# Fitting a minibinder to a Lutimaribacter DUF4168 protein

How can a small protein cover greasy side chains while satisfying the charges among them? That is the problem at this helical site on a DUF4168 domain-containing protein from Lutimaribacter, where methionine, valine and aromatic residues lie close to aspartate, glutamate and arginine.

Target sequence: MTFTPKLTATLTAIALGLATPVVAQQTQVPNIAADDVTDAQVDAFVKAAIAVEEVRGIYDPQIEAAQDDASRKELMDQANTEAMQAVVDVQGVTPAEYLAIGRAARGDETLNSRIMVEYRSMTGR

Starting binder, with 64 residues and three helices: SEEEAEEVIEELEEIAENGSPDARKEAKKLLKILRKLIDNGLLSEKTIQFFQFMIVLIYIFGNQ

A model of the two together, with the target as the first chain:
Amino acid sequence: MTFTPKLTATLTAIALGLATPVVAQQTQVPNIAADDVTDAQVDAFVKAAIAVEEVRGIYDPQIEAAQDDASRKELMDQANTEAMQAVVDVQGVTPAEYLAIGRAARGDETLNSRIMVEYRSMTGR
Amino acid sequence: SEEEAEEVIEELEEIAENGSPDARKEAKKLLKILRKLIDNGLLSEKTIQFFQFMIVLIYIFGNQ
């Protein structure tokens, strides 16, 4: 089974023979320019990141304690499902935007600083 | 997708080489798991997404 069994792979099943798998159909990570990230998006991104970190805190010990790779994968799949839901529940950012903003922040020190200021403001640090 | 998996690997390797001390530790841990999943044929889109979510957290919290 491949990620793109035909020409038609995607995250989503596409009618007419463009089945979506893509697998990529869920969230491909789009590119976003750091300068295009608004303050509202930074705010929503930080809320989403805090929620994802809470999921990680629950699952990391279980993932580390898993007895074999299949069990570990299943825990990681569960963690992903909860992380995805945590991001979906945040108003103002989609999972794709969450990933895209995270990627943009890696390469942009100013955006990273904007994110950290908001994180500290929201968490009281 | 296979392209997404390659991007995840490249990002984790970059962090493992050039990140802060805490970020390097996390990236190396994730890489070890990722390589085992690949070797056992267990890598799926959900597991790729998990790594993508964790990479974001490394950028946010690895600089703390």
């Amino acid at each position: 089974m491949t990620f793109t069994p035909k020409l038609t792979a995607t995250l989503t099943a596409i009618a007419l023979g463009l089945a979506t798998p893509v697998v990529a159909q869920q969230t491909q990570v789009p590119n976003i320019a750091a300068d295009d990230v608004t303050d509202a998006q930074v705010d929503a991104f930080v809320k989403a990141a805090i929620a994802v970190e809470e999921v990680r805190g629950i699952y990391d010990p279980q993932i580390e304690a898993a007895q074999d790779d299949a069990s570990r994968k299943e825990l990681m799949d569960q963690a992903n499902t909860e992380a995805m839901q945590a991001v979906v529940d945040v108003q103002g950012v989609t999972p794709a935007e969450y990933l895209a903003i995270g990627r943009a922040a890696r390469g942009d020190e100013t955006l990273n600083s904007r994110i950290m200021v908001e994180y500290r403001s929201m968490t009281g640090r | 997708s296979e392209e997404e998996a390659e991007e995840v690997i490249e990002e984790l390797e970059e962090i493992a080489e050039n990140g802060s001390p805490d970020a390097r530790k996390e990236a190396k841990k994730l890489l070890k798991i990722l390589r085992k999943l690949i070797d056992n044929g267990l890598l799926s889109e959900k597991t790729i997404q998990f790594f993508q979510f964790m990479i974001v957290l490394i950028y946010i919290f690895g600089n703390q």

All structures and binding outcomes here are model predictions, and experiments might show otherwise. Each candidate is made from, and compared with, the parent, meaning the best design so far. Mutations always refer to the binder.

## 1. L42D

Does L42D give a binder at least as good as the parent? No, its predicted binding falls far short. Binder Leu42, in the loop before helix 3, rests against target Asp69 and Lys73. Aspartate keeps only the lysine contact, and bringing a negative charge near Asp69 is a likely cost.

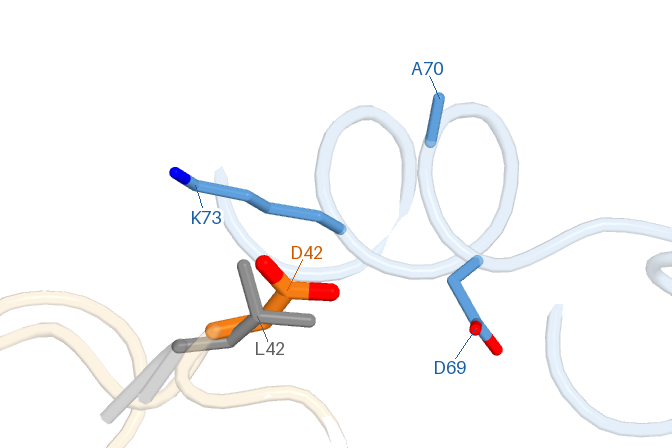
L42D beside target Asp69, Ala70 and Lys73, with the old side chain gray, the new one orange and target residues blue. The close-ups each come from a single predicted structure, whose polar contacts are dashed; only those that persist from model to model count as bonds in the text.

## 2. K36R

Does binding rise after K36R? Yes, it is predicted to rise. On binder helix 2, Lys36 simply lies against target Asp69. Arginine keeps that contact and adds a salt bridge, which apparently outweighs the nearby positive charge of target Arg72. This candidate becomes the parent.

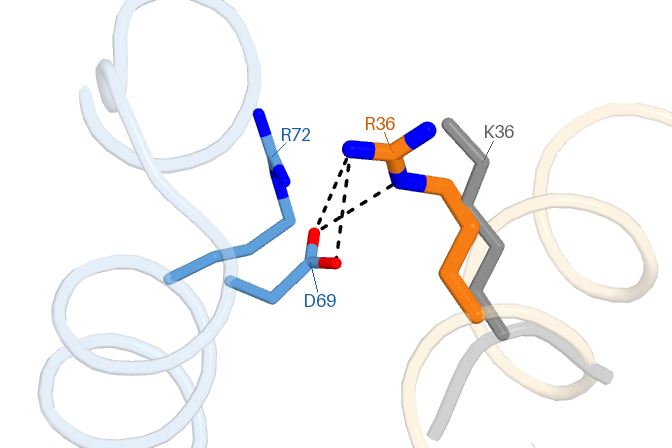
K36R with target Asp69 and Arg72.

## 3. T47Y + L57Q

What does T47Y + L57Q do to the interaction? It greatly loosens it in the model. On binder helix 3, Tyr47 hydrogen-bonds to target Asp77. Binder Leu57 had covered target Ala49, Val52, Glu53 and Arg56; glutamine retains Val52 and hydrogen-bonds to target Tyr98. The binder also shifts. Lost nonpolar coverage may be responsible, though neither mutation is tested alone.

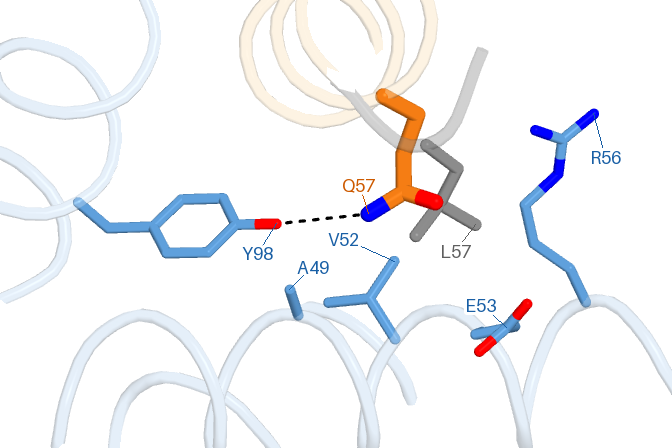
L57Q among target Ala49, Val52, Glu53, Arg56 and Tyr98.

## 4. T47V + F50W

Would T47V + F50W leave binding unaffected? No, predicted binding rises. On helix 3, binder Phe50 touches target Ile63, Met76, Ala79 and Asn80. The larger tryptophan keeps these and reaches Val55, Arg56 and Ala83. Binder Val47 trades threonine's backbone hydrogen bond with target Asp77 for contact with Met76. Both plausibly improve the nonpolar fit, and both carry forward.

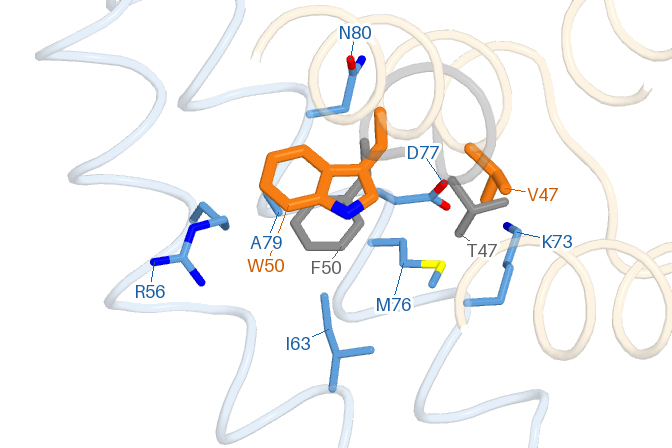
T47V + F50W with target residues including Arg56, Ile63, Met76 and Asn80.

## 5. N40L + V47P

Does N40L + V47P gain affinity? No, it reduces predicted affinity. Binder Leu40, on helix 2, touches target Asp69 but cannot supply asparagine's hydrogen bond. Binder Pro47 meets target Lys73, whereas valine met Met76. Either change could hurt, and proline, lacking a backbone NH, may also disturb helix 3.

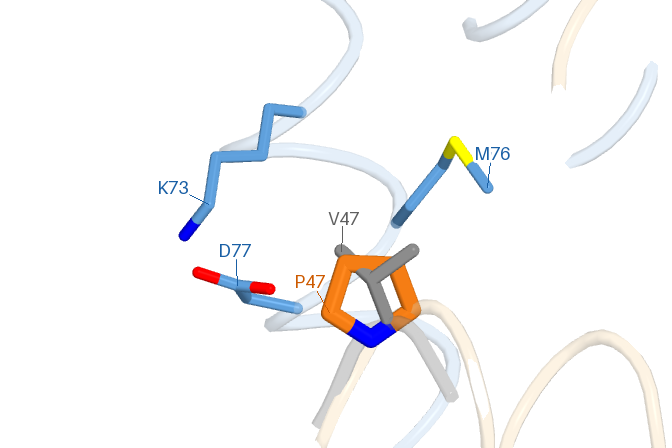
V47P near target Lys73, Met76 and Asp77.

## 6. L42K + V56S

Does L42K + V56S at least equal the parent? Yes, predicted binding roughly matches it, and the parent stays. Binder Lys42 keeps leucine's contacts and adds target Ala70. On helix 3, binder Ser56 gives up valine's contacts with target Phe45 and Gly102 but hydrogen-bonds to Tyr98. Gains and losses may cancel.

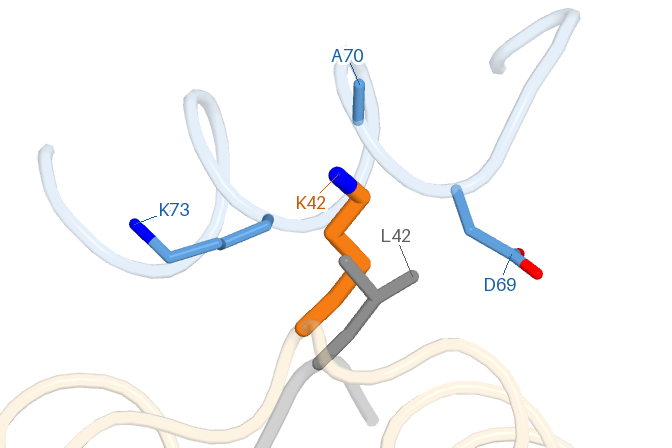
L42K beside target Asp69, Ala70 and Lys73.

## 7. E14L + Q49S

Does binding rise after E14L + Q49S? No, it stays about flat in the model, so neither is kept. Binder position 14, on helix 1, has no lasting target contact with either side chain here. On helix 3, binder Ser49 loses glutamine's packing against target Asn80 but preserves the hydrogen bond, which may suffice.

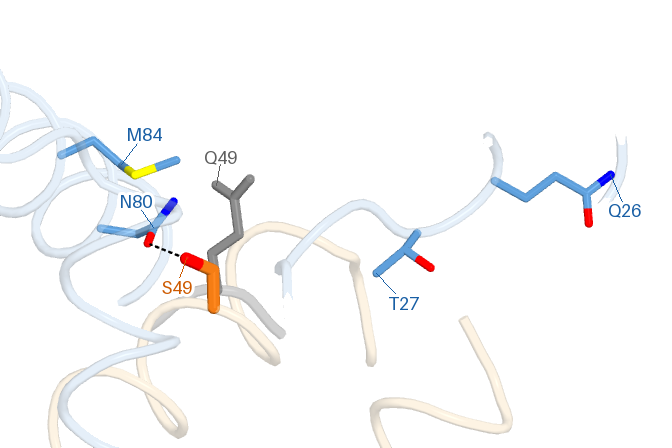
Q49S with target Gln26, Thr27, Asn80 and Met84.

## 8. W50R + F61W

How does W50R + F61W affect the interaction? It loosens the predicted interaction. Binder Arg50 forms a salt bridge with target Asp60 but releases Val55, Arg56, Ile63 and Ala83. Late in helix 3, binder Trp61 hydrogen-bonds to target Glu53 and touches Arg56, losing phenylalanine's contact with Tyr119. The polar gains seem not to repay the lost aromatic packing.

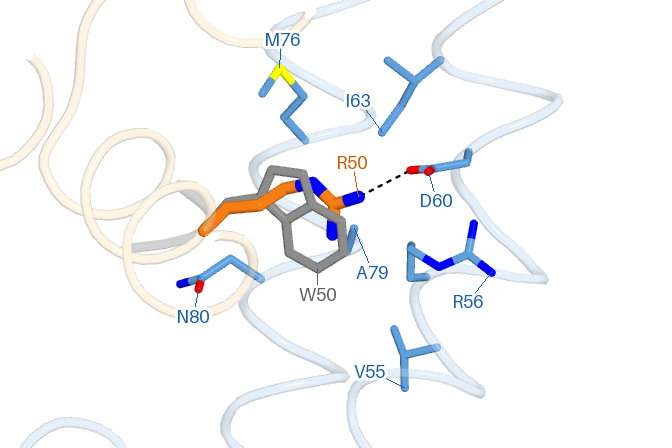
W50R with target residues including Val55, Asp60, Ile63 and Met76.

## 9. W50I + I60Y

Is binding indifferent to W50I + I60Y? No, it is predicted to drop sharply. Of tryptophan's target partners, binder Ile50 keeps only Ala79 and Asn80. Farther along helix 3, binder Tyr60 leaves target Phe45 and hydrogen-bonds to the backbone of Gly102 and Arg106. An underfilled pocket is a plausible cause, although leaving Phe45 may matter too.

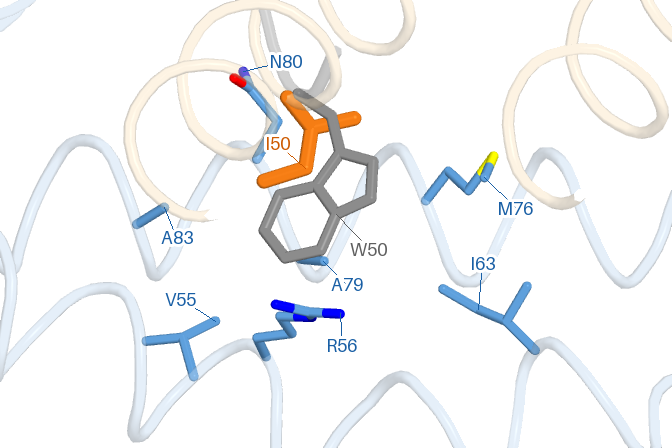
W50I with target residues including Val55, Ala79, Asn80 and Ala83.

## 10. F53L + Q64D

Does F53L + Q64D improve affinity? No, computed affinity is essentially unchanged, and the parent remains. On helix 3, binder Leu53 holds target Met84 and Tyr98 while losing Val52, Ala83, Val87 and Leu99. At the binder's tail, Asp64 approaches the like charge of target Glu53. The contacts do not explain why this costs so little.

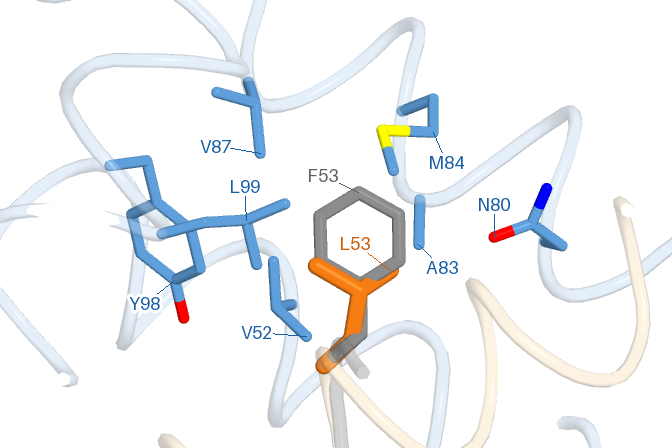
F53L with target residues including Val52, Met84, Val87 and Tyr98.

## 11. R36Y + L37M

Does R36Y + L37M clear the bar set by the parent? No, predicted binding falls short. Binder Tyr36 replaces the salt bridge to target Asp69 with a hydrogen bond. Its neighbor Met37 keeps target Met76 but exchanges Asp69 for Lys73. Binder Asn40 also loses its bond to Asp69, suggesting a poorer fit around that carboxylate.

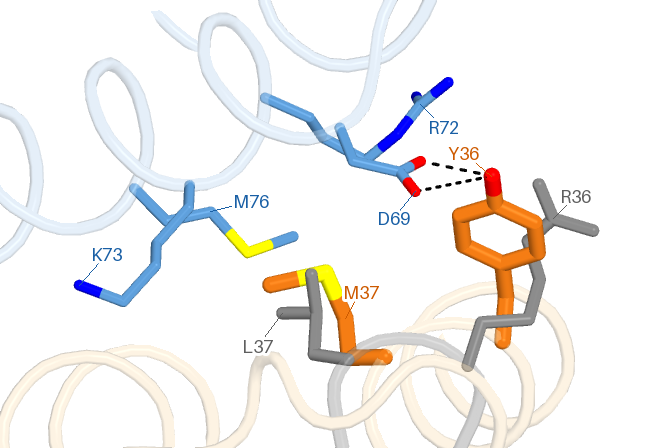
R36Y + L37M facing target Asp69, Arg72, Lys73 and Met76.

## 12. R36K + L42D

Does binding increase with R36K + L42D? No, it falls in the model. Binder Lys36 maintains the salt bridge to target Asp69 this time, while binder Asp42 again loses leucine's contact with that residue. Since L42D was unfavorable alone, aspartate is the likelier cause.

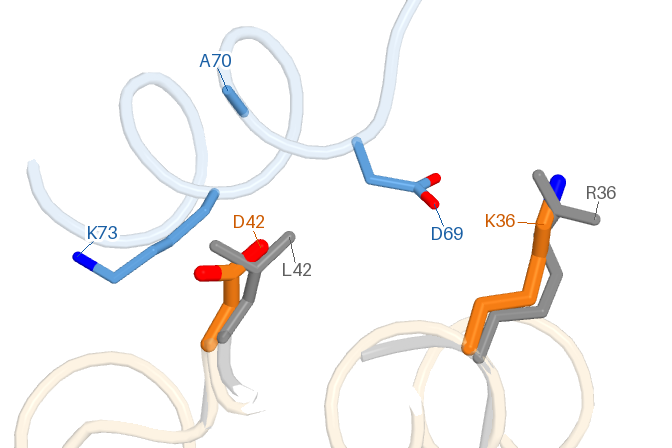
R36K + L42D near target Asp69, Ala70 and Lys73.

## 13. K29R + M54E

What does K29R + M54E do to the interaction? It tightens the predicted interaction. On helix 2, binder Lys29 only grazed target Glu64; arginine settles against it and forms a salt bridge with Asp60. On helix 3, binder Glu54 keeps methionine's contact with target Arg56, though near the like charge of Asp60.

Elsewhere, binder Glu11 and Glu14 gain salt bridges to target Arg103 and Arg106, respectively. Better charge pairing may explain the gain, but neither mutation can be credited alone. Both enter the parent.

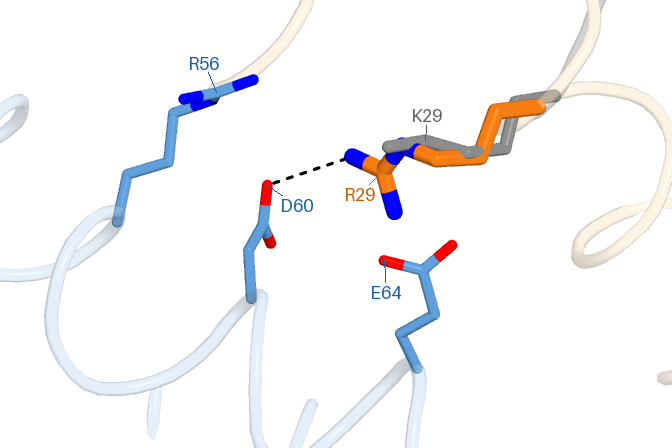
K29R with target Arg56, Asp60 and Glu64.

## 14. E11L + F53Q

Would E11L + F53Q leave binding as it is? No, predicted binding drops steeply. On helix 1, binder Leu11 touches target Arg106 but forfeits the salt bridge to Arg103. Binder Gln53 hydrogen-bonds to target Asn80 and keeps only Met84 from phenylalanine's hydrophobic surroundings. The binder shifts, perhaps because both positions now mismatch their neighbors' chemistry.

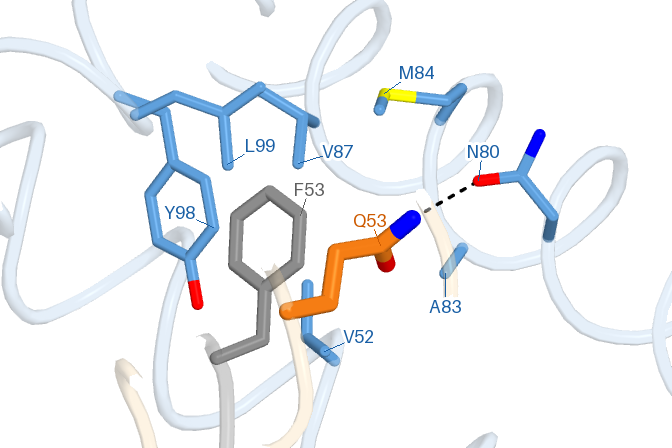
F53Q with target residues including Asn80, Met84, Val87 and Tyr98.

## 15. K46G

Is K46G a gain-of-affinity mutation? No, expected affinity is about the same, and lysine stays. Early in helix 3, binder Lys46 lies against target Asp77 and Asn80, which glycine merely brushes. New contacts from binder Val47 and Gln49 may make up the difference.

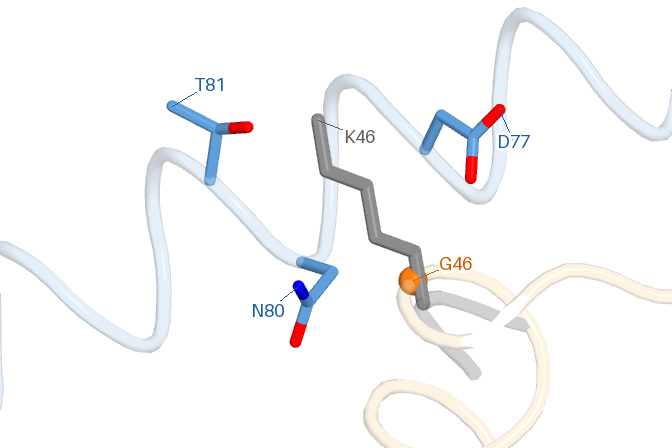
K46G beside target Asp77, Asn80 and Thr81.

## 16. E45Y + W50Y

Can E45Y + W50Y match the parent? No, its modelled binding falls far short. Binder position 45, on helix 3, hardly engages the target before or after. Binder Tyr50 hydrogen-bonds to target Asp60 and touches Ile63, but loses Val55, Arg56 and Ala83. This suggests that a smaller, hydroxyl-bearing ring replaces tryptophan poorly, though E45Y may contribute.

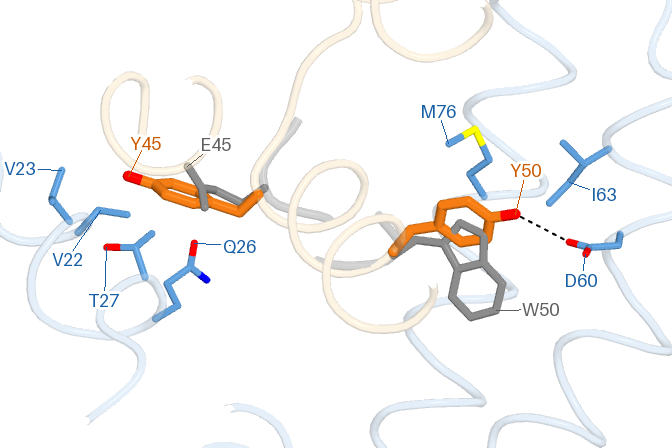
E45Y + W50Y with target residues including Thr27, Asp60, Ile63 and Met76.

## 17. K46L + F53Y

Does binding rise after K46L + F53Y? No, it is predicted to fall. Binder Leu46 keeps target Asp77 but loses Asn80, while binder Tyr53 trades target Val87 for Leu99. The salt bridges from binder helix 1 also disappear. A hydroxyl may be costly in this nonpolar patch, but its effect is not isolated.

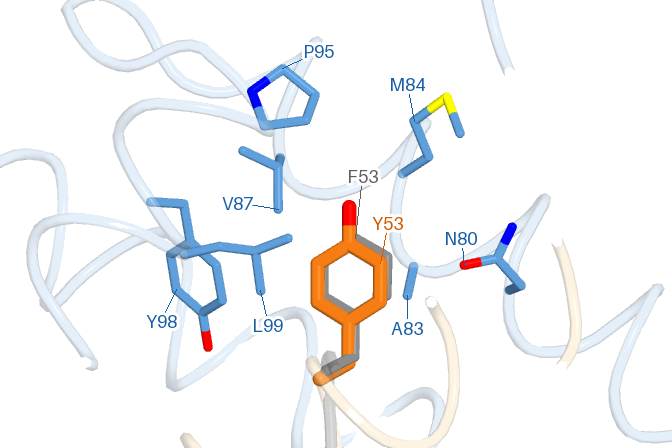
F53Y with target residues including Met84, Val87, Tyr98 and Leu99.

## 18. I9A

What does I9A do to the interaction? Nothing notable; the predicted interaction holds and the parent is retained. Neither isoleucine nor alanine at this helix 1 position makes a persistent target contact, so there is probably little at the interface to lose.

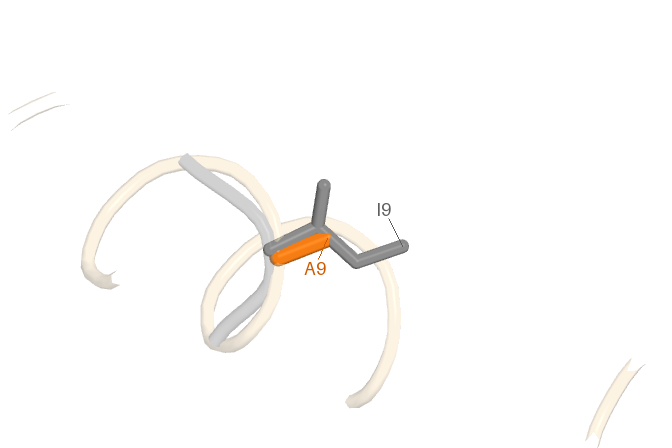
I9A, with no target residue close enough to draw.

## 19. V56A

Is it true that V56A leaves binding unaffected? No, predicted binding drops. Binder Val56 fits against target Phe45, Tyr98, Leu99 and Gly102, whereas alanine only skims Tyr98 and Leu99. Lost packing is the likely cause. The similarly small serine in candidate 6 may have been rescued by its hydrogen bond or by L42K.

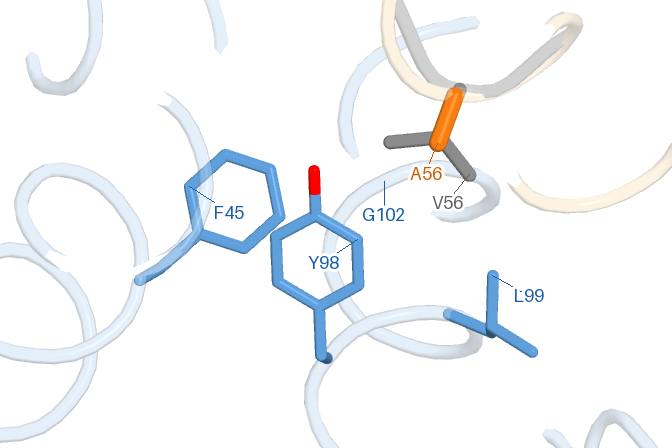
V56A among target Phe45, Tyr98, Leu99 and Gly102.

## What this target wants from a binder

The best design is candidate 13, carrying K29R + K36R + T47V + F50W + M54E. It is predicted to bind far better than the start, with a confidently modelled interface.

Final sequence: SEEEAEEVIEELEEIAENGSPDARKEAKRLLKILRRLIDNGLLSEKVIQWFQFEIVLIYIFGNQ

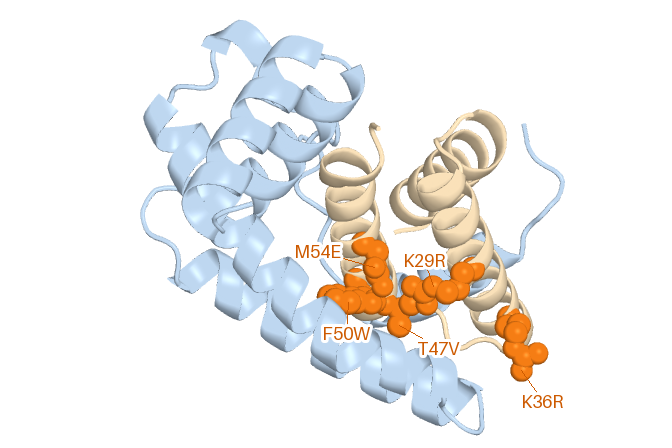
The final complex, with the target pale blue, the binder pale orange and side chains that differ from the start as orange spheres.

The predictions favor a hydrophobic face on binder helix 3. They prefer tryptophan at position 50, spanning target Val55, Met76 and Ala83, together with valine at 47; every candidate replacing that tryptophan fares worse, though each carries another mutation. Binder position 53 suits phenylalanine or leucine against target Met84 and Tyr98. Binder Val56, Leu57, Ile60 and Phe61 continue the nonpolar face.

Around it, the predictions favor complementary polar groups: binder Arg36 and Asn40 at target Asp69, binder Arg29 (introduced with Glu54) at target Asp60, and helix 1 glutamates at target Arg103 and Arg106. Binder positions 9, 46 and 49 appear more forgiving.

The predictions disfavor aspartate at binder position 42, alanine at 56, and candidates that put polar side chains at 50, 53 or 57. At those last positions, a new hydrogen bond or salt bridge does not appear to repay lost packing.